A binder at this site on a bacterial acyl-CoA thioesterase has to cover greasy surface while accommodating the charged groups beside it, which are costly to pull out of water without a partner.

Target sequence: MNSDENKRIIETSFHVRYAETDAMAVVHHANYLIYFEEGRSQYMRDIGSDYAHIEASGFQLPVTETGIRYVGSLRYGQLATVRTWLEENRSRRVTFAYEVMNNESDKVLVSGFTRHVWTDTKGRVTRMPEEWKKLFESNFPA

Starting minibinder, 72 residues: AEALVERILEMLKRGHMSPSSAVVVIQFYIEHYEDKFGELMKAMLAKLKATNDRKEQIKIVEDFLEEVRRAQ

Backbone model:
Amino acid sequence: MNSDENKRIIETSFHVRYAETDAMAVVHHANYLIYFEEGRSQYMRDIGSDYAHIEASGFQLPVTETGIRYVGSLRYGQLATVRTWLEENRSRRVTFAYEVMNNESDKVLVSGFTRHVWTDTKGRVTRMPEEWKKLFESNFPA
Amino acid sequence: AEALVERILEMLKRGHMSPSSAVVVIQFYIEHYEDKFGELMKAMLAKLKATNDRKEQIKIVEDFLEEVRRAQ
Repeated sequence: MNSDENKRIIETSFHVRYAETDAMAVVHHANYLIYFEEGRSQYMRDIGSDYAHIEASGFQLPVTETGIRYVGSLRYGQLATVRTWLEENRSRRVTFAYEVMNNESDKVLVSGFTRHVWTDTKGRVTRMPEEWKKLFESNFPA
Repeated sequence: AEALVERILEMLKRGHMSPSSAVVVIQFYIEHYEDKFGELMKAMLAKLKATNDRKEQIKIVEDFLEEVRRAQ
């Protein structure tokens, strides 16, 4: 496998909130998808954009596929870190990858990915707009 | 259900979540959890899938939350 890519990894940290946990004080599995979104949103902001900006420019970046793997759990009150990076960057598609961990540990508790396609406002698949091409390329060598 | 959807609403309003991501999270929740508002969540999901407009999605989610709060 080619491993000579440089990639930007964005870390997003927060304490697990009570509302995110079940009766056993562990995070509901659905909330990890929210954690992925928080990480991706921070990634987008750190490179100079966000979803509202994409939409105001006449484009959308809908999710087409999500994958998630649970190997451990977060509990109420723990400091969580989501590591987010761009796994694939293609002319019409991008893939983000995620790792969720307790900040006090190097163990990955939950991992996953989301795949996205660029569309216009009518939902038709388009190429990545030029303004985002430069932003994403700086974080995923061509 | 209420806490998850409130978080989604916050993220939609701030531009931190895409409309399609809101659909993915809500669908995952419905598929994996029983909820006393499950039928209402399914109705909300159907409305969310019918639009790609953020302002419309915010209204749909707000309407769901208002109905849940009145029922409690």

The target's nonpolar Ala30, Leu33 and Ile34 lie next to its acidic Glu37 and Glu38 and basic Arg40 and Arg45. The binder meets the site mainly with its first two helices and the loop between them. All structures and binding effects described here are computed, and none has been measured. Each design is made from, and compared with, the best so far, called the incumbent.

What happens when the binder's loop changes from serine 18 to aspartate? Ser18 rests against target Tyr51, and its backbone hydrogen-bonds to target Glu37.

Result: The change is predicted to boost binding, and this design becomes the incumbent. Asp18 keeps the tyrosine contact but not the hydrogen bond, while binder Gly15 gains a backbone bond to target Tyr51. The loop may settle into a better position.

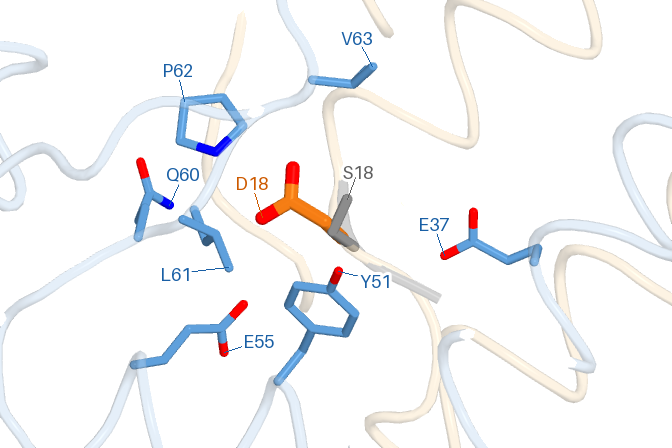
Serine 18 to aspartate near target Glu37 and Tyr51, with the old side chain gray, the new one orange and target residues blue. Throughout, dashed lines are the polar contacts of just the one model drawn; the text counts only contacts that most of the models share.

What follows from changing aspartate 18 to tryptophan and asparagine 52 to threonine? Asp18 touches target Tyr51, while Asn52, in a later loop, hydrogen-bonds to target Gln60 and Thr121.

Result: The modelled interaction gets much weaker. Trp18 spreads across target Tyr51, Ile54 and Leu61, but Thr52 loses the hydrogen bonds, as do the backbones of binder Gly15 and His16 at target Tyr51 and Ser41. Added bulk probably cannot repay the lost polar contacts.

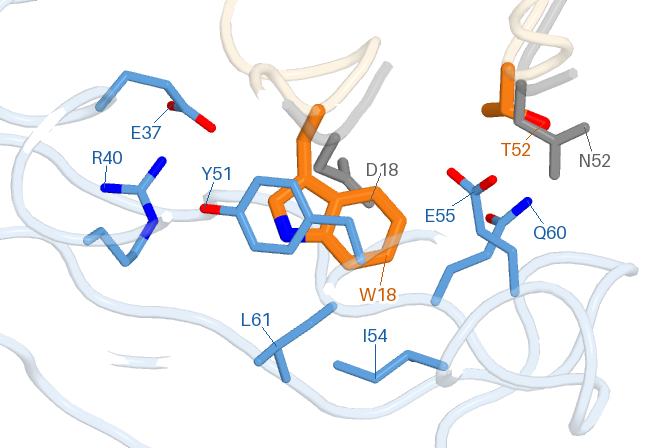
Aspartate 18 to tryptophan and asparagine 52 to threonine, with target Tyr51, Ile54 and Gln60.

How does the second helix take proline 19 to aspartate with phenylalanine 28 to tryptophan? Pro19 grazes target Glu55, and Phe28 lies against target His29, Ala30 and Leu33.

Result: By the model, this design is far less likely to bind. Trp28 additionally reaches target Tyr70, while Asp19 finds no lasting partner. The contacts do not explain so large a loss.

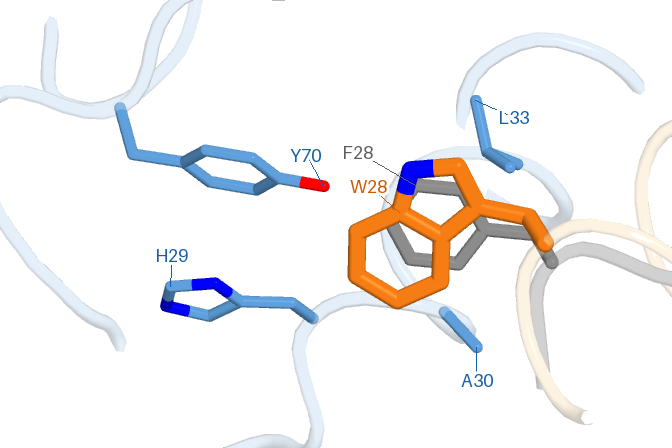
Phenylalanine 28 to tryptophan, with target His29, Ala30, Leu33 and Tyr70.

What about aspartate 18 to serine with valine 24 to isoleucine? Asp18 leans on target Tyr51, and Val24, in the second helix, only brushes target Leu33, Val63 and Thr66.

Result: The pair is predicted to diminish binding. Ile24 meets target Val63, and Ser18 recovers its backbone bond to target Glu37. Undoing the earlier aspartate gain is a plausible cause.

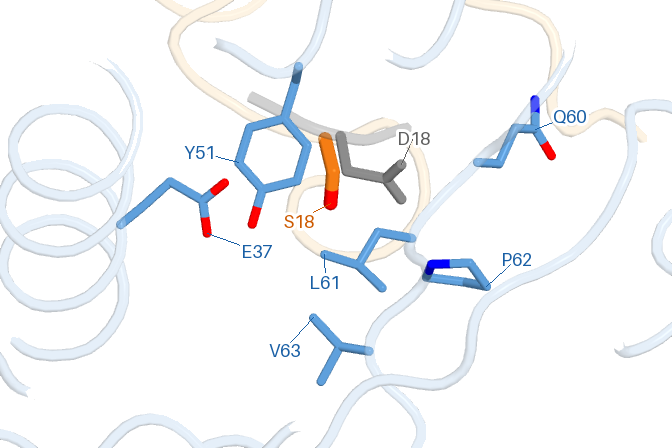
Aspartate 18 to serine, with target Glu37 and Tyr51.

What comes of proline 19 to alanine, valine 24 to leucine and arginine 54 to lysine? The first two touch the target lightly, while Arg54, in the fourth helix, forms a salt bridge with target Glu55.

Result: The modelled interaction weakens. Leu24 fits against target Val63 and Thr66, but Ala19 has no steady contact, Lys54 loses the bridge, and binder Asn52 lets go of target Gln60. These polar losses may outweigh the added packing.

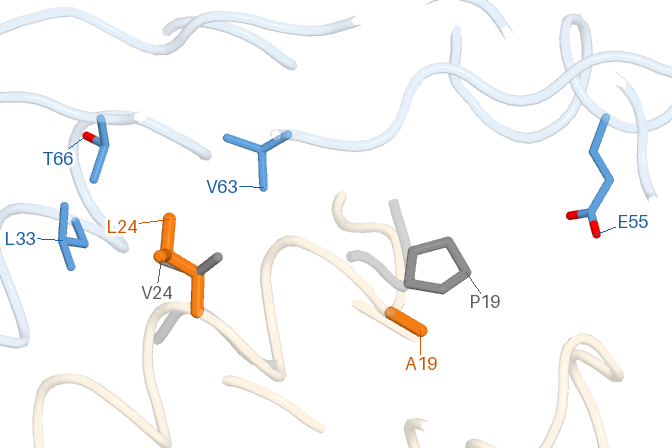
Valine 24 to leucine and proline 19 to alanine, with target Glu55, Val63 and Thr66.

How do alanine 3 to lysine and tyrosine 33 to leucine fare? Ala3, in the first helix, touches target Ala19, and loop residue Tyr33 touches target His28.

Result: Binding is less likely, by the model. Both new side chains keep those partners, so the cause is unclear, although binder Asp18 now sits near the like charge of target Glu55.

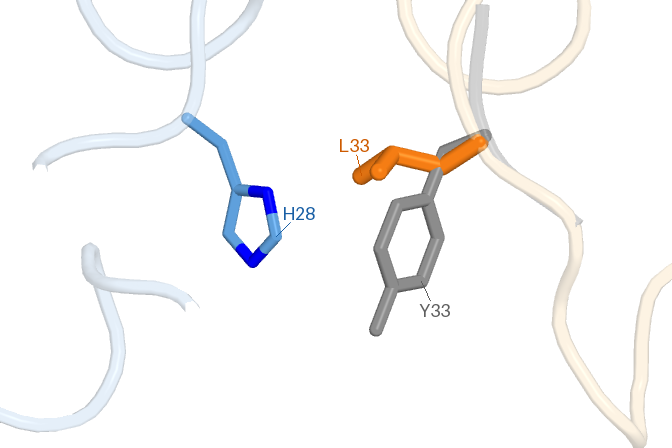
Tyrosine 33 to leucine, with target His28.

What does glycine 15 to serine do? This loop glycine makes backbone hydrogen bonds to target Tyr51 and Ala52.

Result: Predicted binding is about the same, and the incumbent stays. Ser15 gives up those bonds and rests against target Ala52, perhaps a roughly even trade.

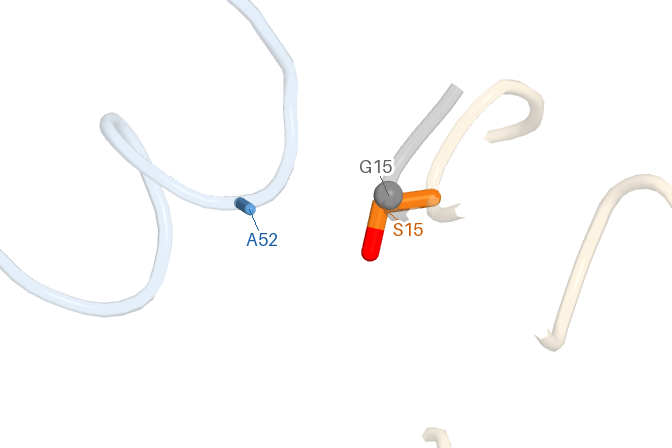
Glycine 15 to serine, with target Ala52.

What is the effect of arginine 7 to glutamate with serine 21 to alanine? Arg7, in the first helix, forms salt bridges with target Glu20 and Glu38 but lies near target Arg17. Ser21, in the second, hydrogen-bonds to target Glu37 and Arg40.

Result: Together they are predicted to diminish binding sharply. Glu7 pairs with target Arg17 but faces target Glu38, and Ala21 touches target Glu37 without bonding to it. Both repulsion and unsatisfied target charges could contribute.

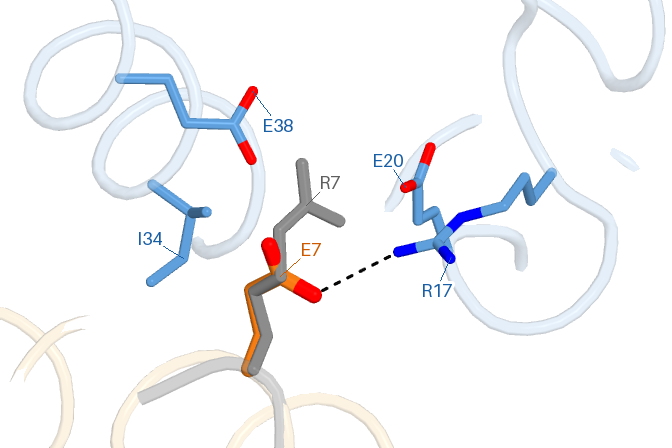
Arginine 7 to glutamate, with target Arg17, Glu20 and Glu38.

What if a design combines methionine 11 to arginine, valine 25 to tryptophan and tyrosine 33 to threonine? Met11, in the first helix, lies on target Glu37 and Glu38, Val25, in the second, on target Ile34, and Tyr33 on target His28.

Result: The modelled interaction becomes far weaker. Arg11 bridges to target Glu37, Trp25 covers target Leu33 and Ile34, and Thr33 hydrogen-bonds to target His28. Yet binder Ser21 loses its bond to that glutamate, suggesting that the larger side chains disturb the existing fit.

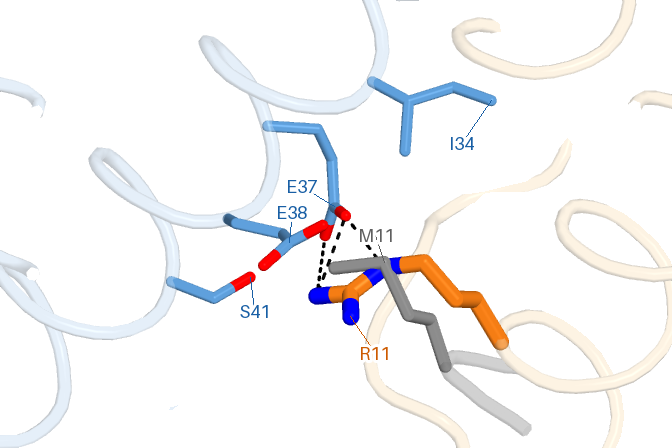
Methionine 11 to arginine, with target Glu37 and Glu38.

Where does aspartate 18 to serine lead when paired with phenylalanine 28 to valine? Asp18 contacts target Tyr51, and the ring of Phe28 spans target His29, Ala30 and Leu33.

Result: The model makes binding much less likely. Ser18 regains its backbone bond to target Glu37, while Val28 falls short of target His29. The drop exceeds that of the earlier design restoring Ser18, so losing the ring probably adds a cost.

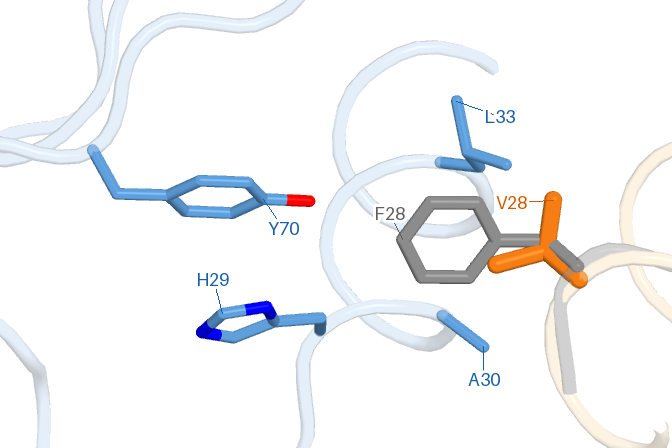
Phenylalanine 28 to valine, with target His29, Ala30 and Leu33.

How does asparagine 52 to serine compare with the incumbent? Asn52 hydrogen-bonds to target Gln60 and the backbone of target Thr121.

Result: The modelled interaction is essentially unchanged, and the change is not kept. Ser52 retains only the backbone bond to target Gln60, which suggests that the asparagine side chain's bonds add little.

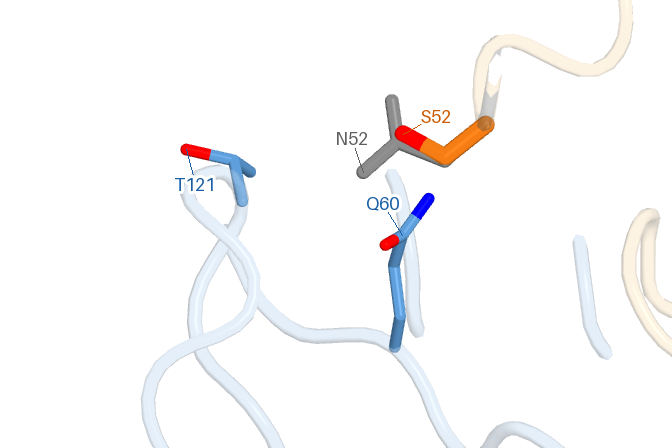
Asparagine 52 to serine, with target Gln60 and Thr121.

What happens with histidine 16 to glutamate and valine 25 to isoleucine? Loop residue His16 hydrogen-bonds to target Arg45 and, through its backbone, to target Ser41. Val25 touches target Ile34.

Result: The pair is predicted to boost binding, and both changes enter the incumbent. Glu16 forms a salt bridge with target Arg45, and Ile25 reaches target Leu33, Ile34 and Glu37. Charge pairing, fuller packing or both may be responsible.

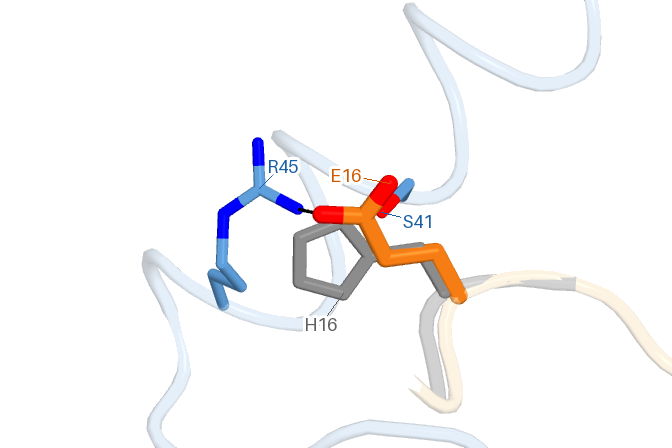
Histidine 16 to glutamate, with target Ser41 and Arg45.

What do arginine 7 to valine, glutamate 16 to valine and serine 21 to asparagine do together? Arg7 pairs with target Glu38, Glu16 with target Arg45, and Ser21 with target Glu37 and Arg40.

Result: Predicted binding diminishes greatly. Val7 touches target Ile34, Val16 only skims the surface, and Asn21 bonds to target Glu37 but not Arg40. Removing the salt bridges and part of the serine's network is a likely reason.

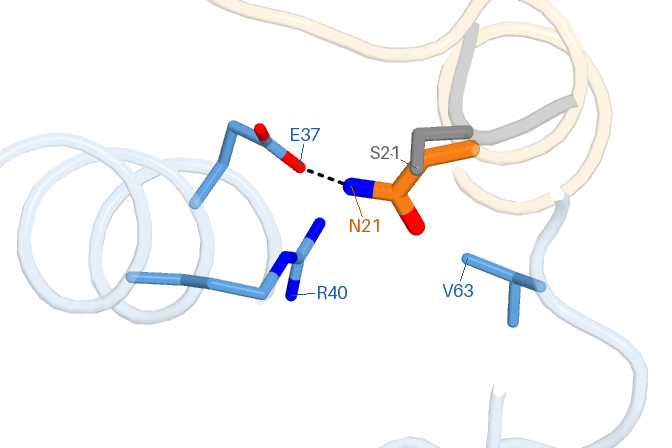
Serine 21 to asparagine, with target Glu37, Arg40 and Val63.

How about tyrosine 33 to aspartate, alanine 43 to glutamate and glutamine 57 to valine? Tyr33 rests on target His28, while Ala43 and Gln57, in the third and fourth helices, have no lasting target contact.

Result: The modelled interaction gets stronger, making this design the incumbent. None of the new residues holds a steady contact, though binder Val24 now settles against target Val63. The contacts leave the gain unexplained.

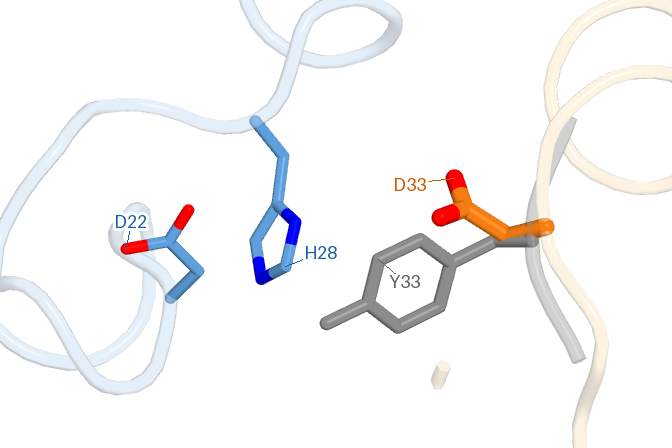
Tyrosine 33 to aspartate, with target Asp22 and His28.

What follows from tyrosine 29 to serine? Tyr29, in the second helix, lies against target Ala30.

Result: By the model, binding is about as likely as before, so the incumbent stands. Ser29 hardly reaches target Ala30, while binder Phe28 picks up target Ile68. The tyrosine ring appears dispensable.

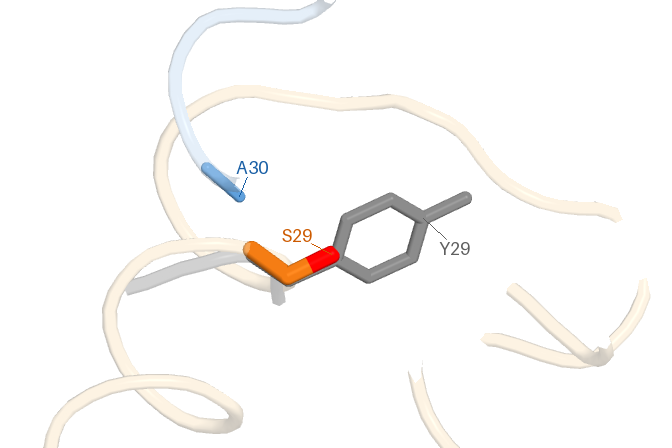
Tyrosine 29 to serine, with target Ala30.

What comes of isoleucine 25 to arginine with arginine 54 to tyrosine? Ile25 sits against target Leu33, Ile34 and Glu37, and Arg54 bridges to target Glu55.

Result: This design is far less likely to bind, by the model, which cannot place it reliably enough to describe new contacts. A charge on largely greasy surface and the removal of a salt bridge are both plausible causes.

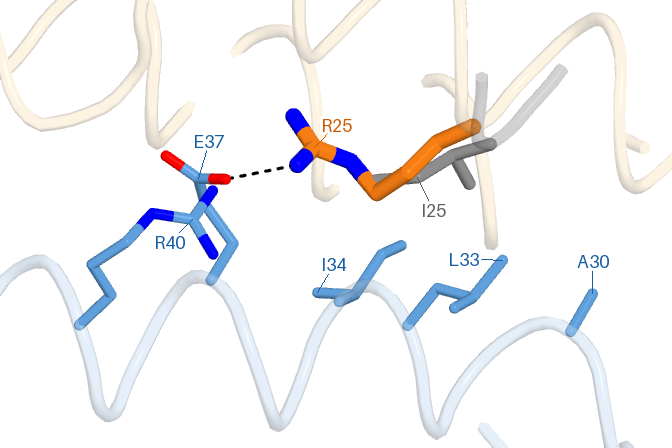
Isoleucine 25 to arginine, with target Leu33, Ile34 and Glu37.

The best design overall carries serine 18 to aspartate, histidine 16 to glutamate, valine 25 to isoleucine, tyrosine 33 to aspartate, alanine 43 to glutamate and glutamine 57 to valine. Its interface is modelled with confidence, and it is predicted to be far more likely to bind than the starting design.

Final sequence: AEALVERILEMLKRGEMDPSSAVVIIQFYIEHDEDKFGELMKEMLAKLKATNDRKEVIKIVEDFLEEVRRAQ

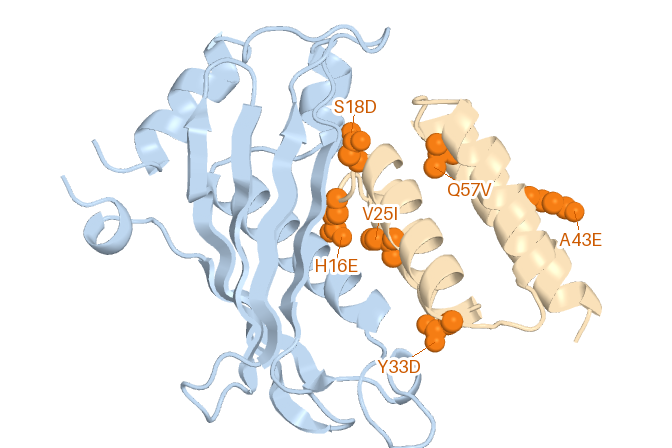
The final complex, with the target pale blue, the binder pale orange and side chains that differ from the start as orange spheres.

The predictions favor a binder that covers the target's Ala30, Leu33 and Ile34 with well-fitted nonpolar side chains: isoleucine at position 25 and phenylalanine at 28. Around these they favor matched polar partners, with binder Arg7 for target Glu38, Glu16 for target Arg45, Arg54 for target Glu55, and a small hydroxyl at 21 for target Glu37 and Arg40. Aspartate at 18, against target Tyr51, is the only gain traced to a single change. The other preferences, including Asp33, Glu43 and Val57 as a set, rest on combined changes. Binder positions 15, 29 and 52 each tolerate serine.

The predictions argue against designs that remove or reverse the charge pairs, shrink Phe28, put a charge at 25, or introduce tryptophan at 18, 25 or 28, although each of these was tried only alongside other changes. At this site they favor adding packing only where the surrounding polar network can stay intact.